Interviewer: How does a minibinder grip a site that combines an exposed strand edge, greasy side chains and a cluster of positive charges? The target is an IS200/IS605 family transposase from Pseudomonadota.

Target: MLVFITKYRKPILGDLHHASFGQCAAEVCRDFGAELKECDGEADHVHMLIEYGPTVQLSVLVNSLKAVTSRRLRNEFLDLRGAYSKPVLWSRSYFVGSCGGAPLEVIKQYIQNQRG

Starting binder: QNYPVNVAVYLAGEVSMEEMLRISDIIEEVIDANGGDVTPDQRERIERQIRRRLAREGIDATITIRFEDPQ

Predicted complex (target, then binder):
Amino acid sequence: MLVFITKYRKPILGDLHHASFGQCAAEVCRDFGAELKECDGEADHVHMLIEYGPTVQLSVLVNSLKAVTSRRLRNEFLDLRGAYSKPVLWSRSYFVGSCGGAPLEVIKQYIQNQRG
Amino acid sequence: QNYPVNVAVYLAGEVSMEEMLRISDIIEEVIDANGGDVTPDQRERIERQIRRRLAREGIDATITIRFEDPQ
């Protein structure tokens, strides 16, 4: 489970934005050898269920998801472009959750590997 | 783009969307109060400030915070 929140929590995401986000995010996941299983959200956040293998570096996937979706959504939708004075869409934070207990240990292992 | 630093928040248990949104607000406010940039020298201080704010607001979620460089 992965959650992105709009910069300043602006309630700007509508049904068309979520649909375009999901399509874009699925393409990015596929390029990384991962799969976007679910994607939904509200006006101020997106909630993703992503299946990914041991070769995927989550921090790199997240950076690509944020960069690509920000660029494509802002390019496609004028209201998103006008919502911010800078070319930004997402807040700095993102949230990573487990799906029933086992995935948390995988996430902890990933963090420890990054630290070396 | 404005993604030079991502802040990964790893959740150890169930955390409500309302709690996640509030945690995100606190992270943004603390970073902005410290100049809007998170250098390696500032990370420990910023995390301590974030955790102090969470405790003051009664957010008792078990989380791991990681500051990530771009790319």

Designer: The binder pairs its first strand with target R92, Y94 and V96, and lays its first helix over target F95 and the basic residues nearby. All structures and binding effects here come from computation, not measurement.

Interviewer: With that design as the baseline, what does M20K do in the helix?

Designer: It is predicted to be tolerated, with no real gain. Lysine loses target V3 but still rests against F95, probably through its hydrocarbon stem. Only advantageous mutants replace the baseline, so it stays.

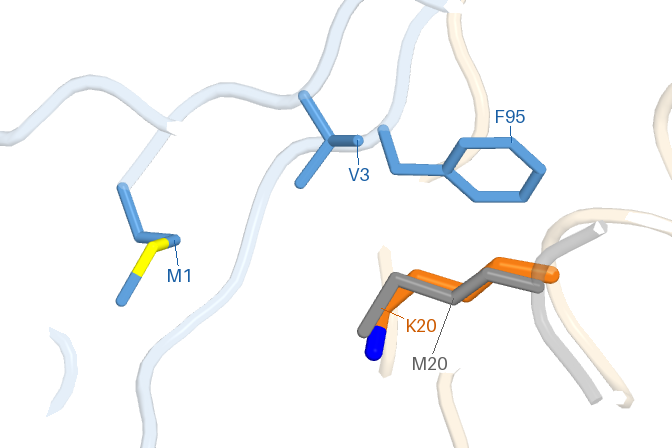
M20K beside target V3 and F95, with the old side chain gray, the new one orange and target residues blue. Here and below, any dashes link polar atoms that lie close in one sampled model; the text counts only contacts that most of the models share.

Interviewer: And V7I+S24L+G36E?

Designer: The prediction is neutral. Binder L24 trades serine's side-chain hydrogen bond for broader packing, reaching target I5 and Y94, but binder L11 loses its backbone bond to target V96, and loop position 36 its bond to target R92. Gains and losses may cancel.

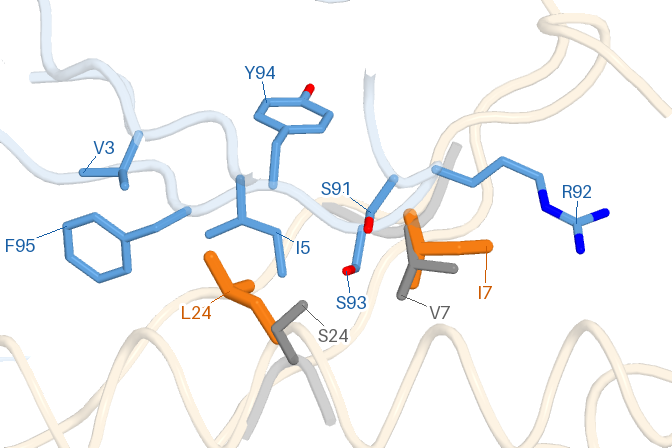
S24L and V7I near target I5, R92, S93 and F95.

Interviewer: What about N2T+V7L+V9Y?

Designer: That is predicted to be damaging. Both enlarged strand residues keep their backbone bonds, but binder Y10 and L11 lose hold of target V96. The extra bulk may lift the strand's far end.

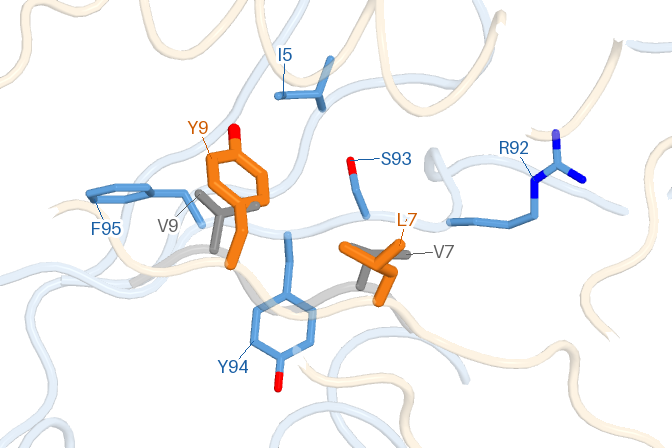
V9Y and V7L along target R92 to F95.

Interviewer: How does A12L+M17L+E68A fare?

Designer: It is predicted to be tolerated. Binder L17 keeps target H45 but loses V3, and A68, on the second strand, gives up target S59 and Y94. Those contacts seem dispensable, though small gains elsewhere may compensate.

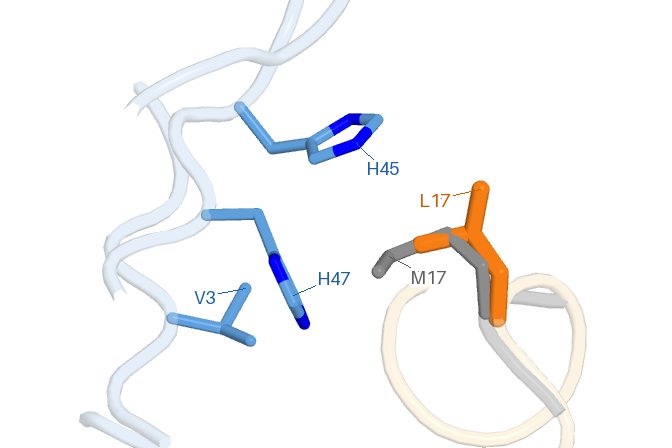
M17L beside target V3 and H45.

Interviewer: And V7Q+L11Y+E28Q?

Designer: Severely damaging, by prediction. The strand stays paired, but neutral Q28 loses the salt bridges to target K7 and R92, and binder I31 and D32 also let go of that arginine. I suspect the lost charge, although it isn't isolated.

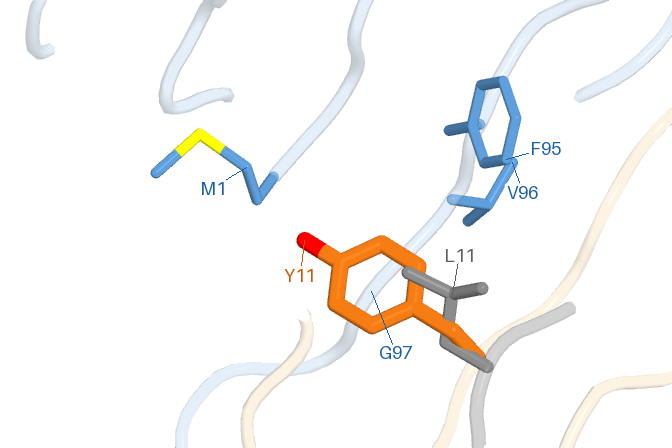
L11Y near target F95, V96 and G97.

Interviewer: What happens with Y10F alone?

Designer: This strand change is predicted to be tolerated. Without its hydroxyl, the ring keeps target V96 and loses I111 at no apparent cost.

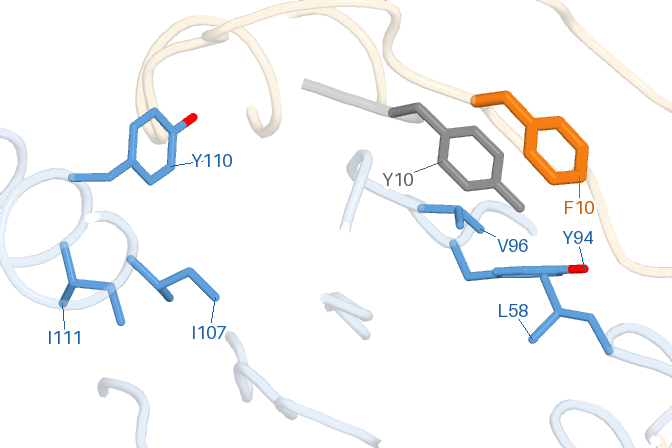
Y10F among target V96, I107, Y110 and I111.

Interviewer: And R66E, on the second strand?

Designer: The charge reversal is computed to be neutral. Arginine only grazes target I111 and glutamate finds no lasting partner, so little seems at stake.

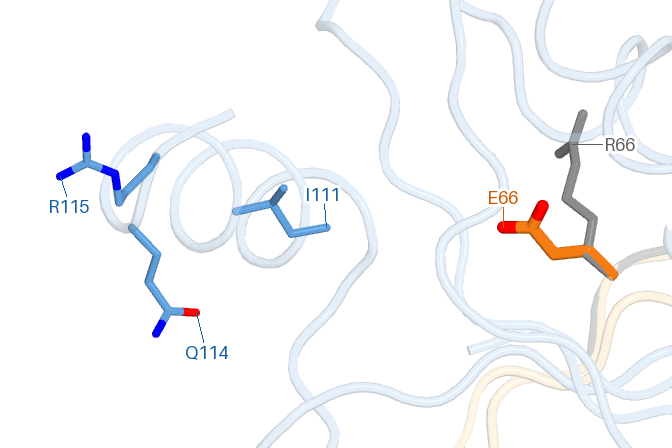
R66E near target I111, Q114 and R115.

Interviewer: What does I23Y do in the helix?

Designer: It is predicted to be damaging. Either residue lies against target F95, and no contact disappears to explain the result. Tyrosine may simply fit the space less well.

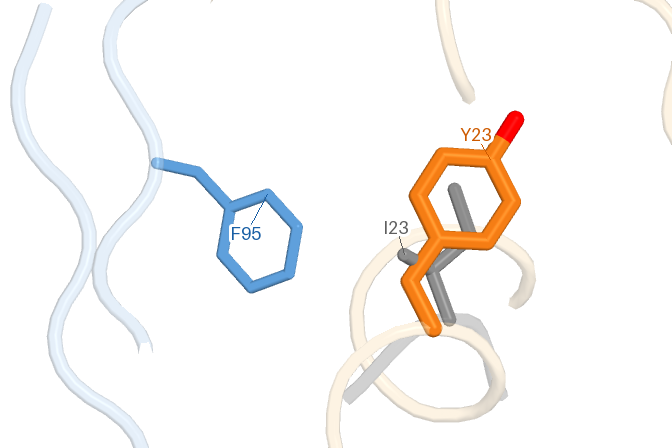
I23Y beside target F95.

Interviewer: How about Q1L+N6T+S24A?

Designer: The prediction is damaging. Binder position 6 loses its hydrogen bond and packing with target K66, and alanine cannot make serine's bond to target S93. Either polar loss could contribute.

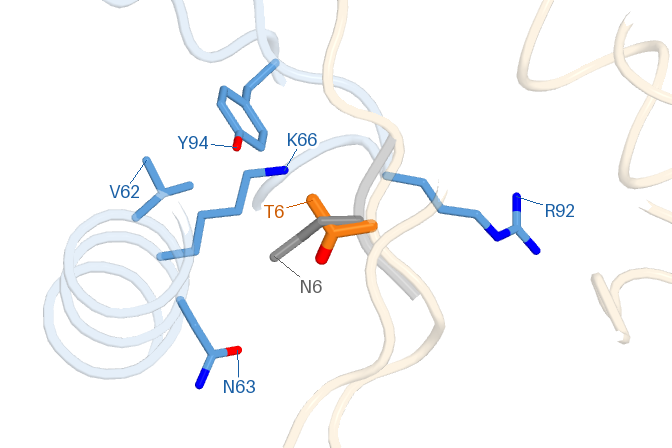
N6T near target K66 and Y94.

Interviewer: And A12L+M20K+P70V?

Designer: This mutant is predicted to be advantageous and becomes the baseline. V70, in the binder's tail, gains contact with target N63, while loop residue L12 only brushes target K108. M20K was neutral alone, which points to the other changes or the combination.

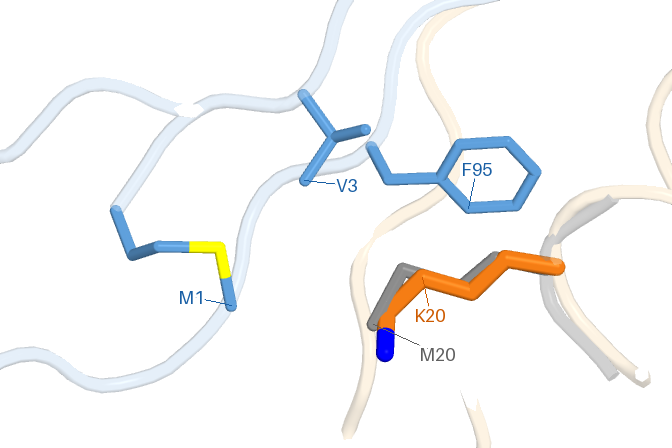
M20K near target M1, V3 and F95.

Interviewer: From there, what of N6Y+Y10M+E28S?

Designer: It is predicted to be highly damaging. Binder Y6 packs more widely but loses its hydrogen bond, and M10 hardly reaches target V96. Serine forfeits the salt bridges to target K7 and R92, and binder D32 loses its bridge too, again suggesting that E28 organizes this patch.

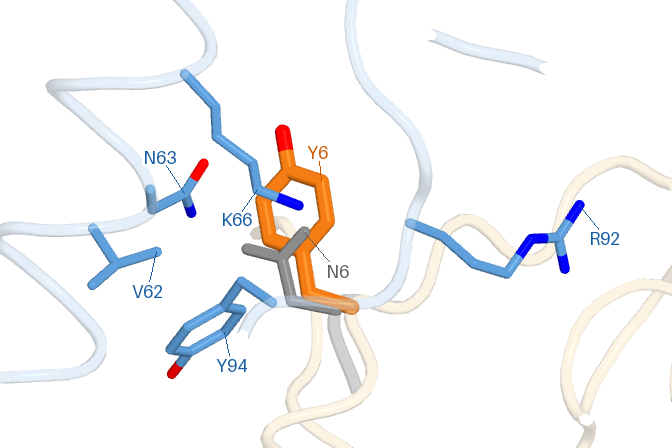
N6Y among target N63, K66, R92 and Y94.

Interviewer: And Y10F+K20E+L21Y?

Designer: Predicted to be tolerated, without benefit. Binder Y21 adds hydrogen bonds to target D44 and H45, F10 reaches target I107 and Y110, and E20 still meets target F95. Lost packing by binder L11 and M17 may offset the gains.

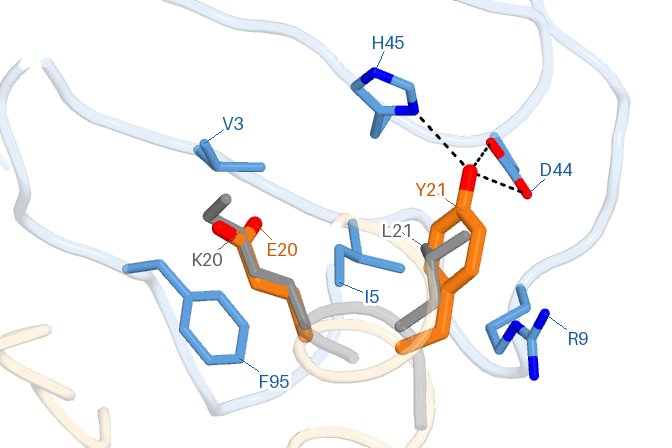
L21Y and K20E near target R9, D44, H45 and F95.

Interviewer: What about L21W+I31E+V70A?

Designer: That is expected to be very damaging. Binder E31 swaps packing on target R92 for a salt bridge, A70 loses target N63, and W21 adds target D44, while packing nearby loosens. The blame can't be divided, but a new salt bridge evidently guarantees nothing.

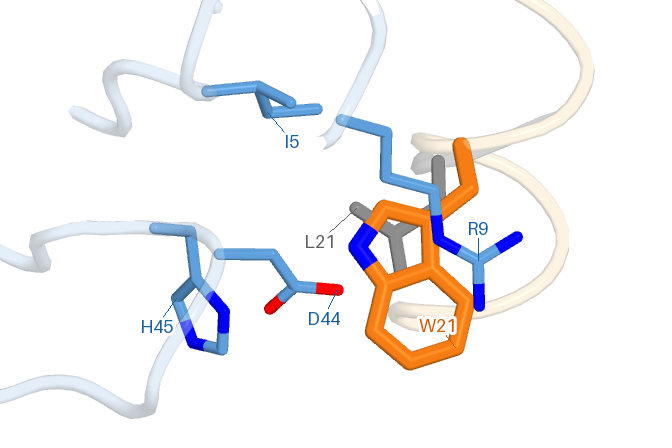
L21W beside target I5, R9 and D44.

Interviewer: And L12Y+L21E+I31Y?

Designer: It comes out as damaging in the prediction. Binder E21 bridges to target R9, but abandons target I5 and sits near the negative D44, a plausible penalty. Binder Y31 retains target R92, while Y12 holds nothing steadily.

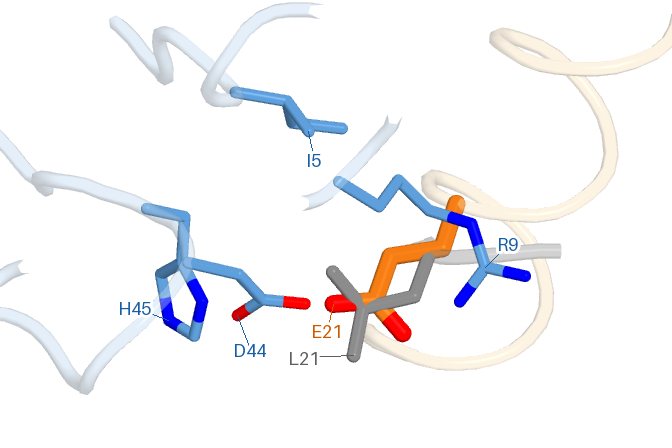
L21E among target I5, R9 and D44.

Interviewer: What does D25E do?

Designer: It is predicted to be advantageous and joins the baseline. Both acids pack and form a salt bridge with target R9, so the contacts don't explain it. Perhaps the extra methylene lets the helix reach that arginine with less strain.

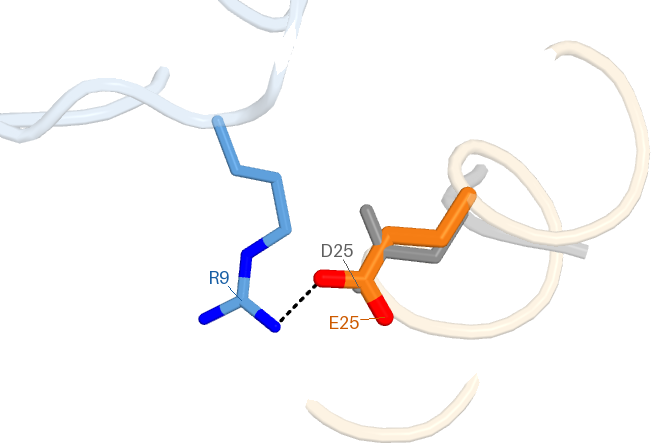
D25E beside target R9.

Interviewer: How does V7W+V9M+L12W fare?

Designer: The prediction is severely damaging. Binder positions 7 and 9 lose their backbone bonds to target R92, Y94 and V96, and W12 finds no partner. Large side chains probably pry the paired strands apart.

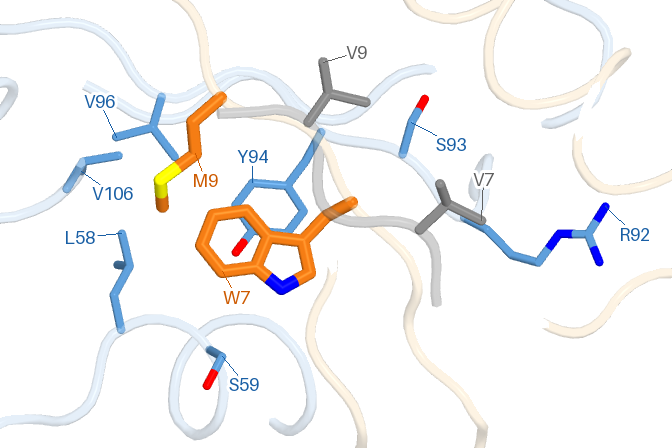
V7W and V9M along target R92, S93, Y94 and V96.

Interviewer: And Y10F on this baseline?

Designer: It is again predicted to be tolerated. The ring adds I107, Y110 and I111 on a target helix, yet that wider contact brings no clear benefit.

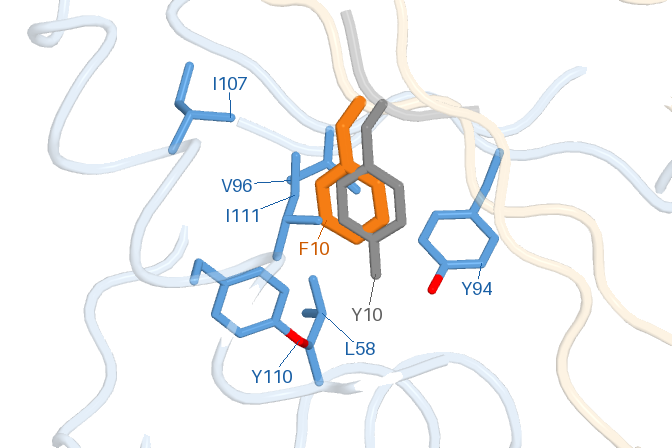
Y10F near target V96, I107, Y110 and I111.

Interviewer: What about Y10F+T39P+R66I?

Designer: Together they are predicted to be advantageous, and all are kept. Binder F10 packs against target V96, V106, I107 and Y110. Binder I66 and E68 also engage that tyrosine, and L12 settles against target P103 and I107. A shared hydrophobic patch may explain why this helps when Y10F alone doesn't, though P39 could stiffen its loop without touching the target.

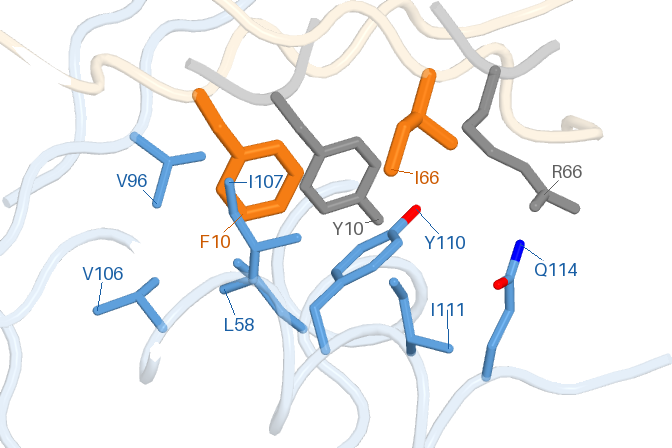
Y10F and R66I among target V96, V106, I107 and Y110.

Interviewer: Which design is best overall?

Designer: The one carrying Y10F+A12L+M20K+D25E+T39P+R66I+P70V, which is predicted to bind far better than the start, with a confidently modelled interface.

Its sequence: QNYPVNVAVFLLGEVSMEEKLRISEIIEEVIDANGGDVPPDQRERIERQIRRRLAREGIDATITIIFEDVQ

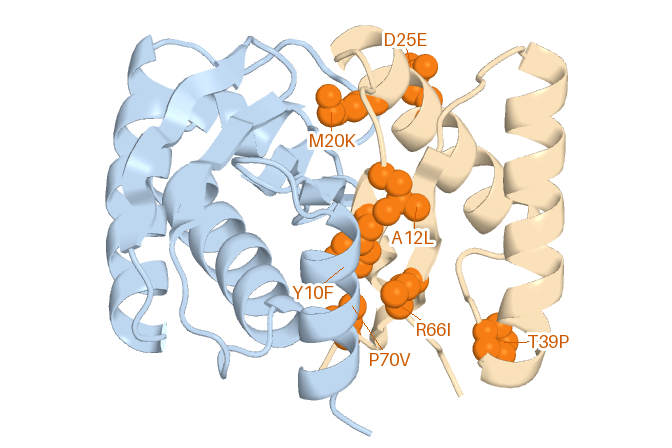
The final complex, with the target pale blue, the binder pale orange and side chains that differ from the start as orange spheres.

Interviewer: So what does this target want from a binder?

Designer: The predictions favor a strand paired with target R92 to V96 through binder positions 7, 9 and 11, with compact, beta-branched residues at 7 and 9. On the helix, they favor E25 facing target R9, E28 between target K7 and R92, and D32 beside that last arginine. Binder I23 suits target F95, and the hydrogen bonds of N6 and S24 look worth keeping, although leucine at 24 is tolerated in one combination. Hydrophobic residues at 10, 12 and 66 are favored as a group against the target helix around I107 and Y110, with valine at 70 near target N63. Position 20 accepts either charge.

They disfavor tyrosine at 23 and, judging from mutants with several changes, bulk at 7 and 9, loss of the acid at 28, and an acid at 21 next to target D44.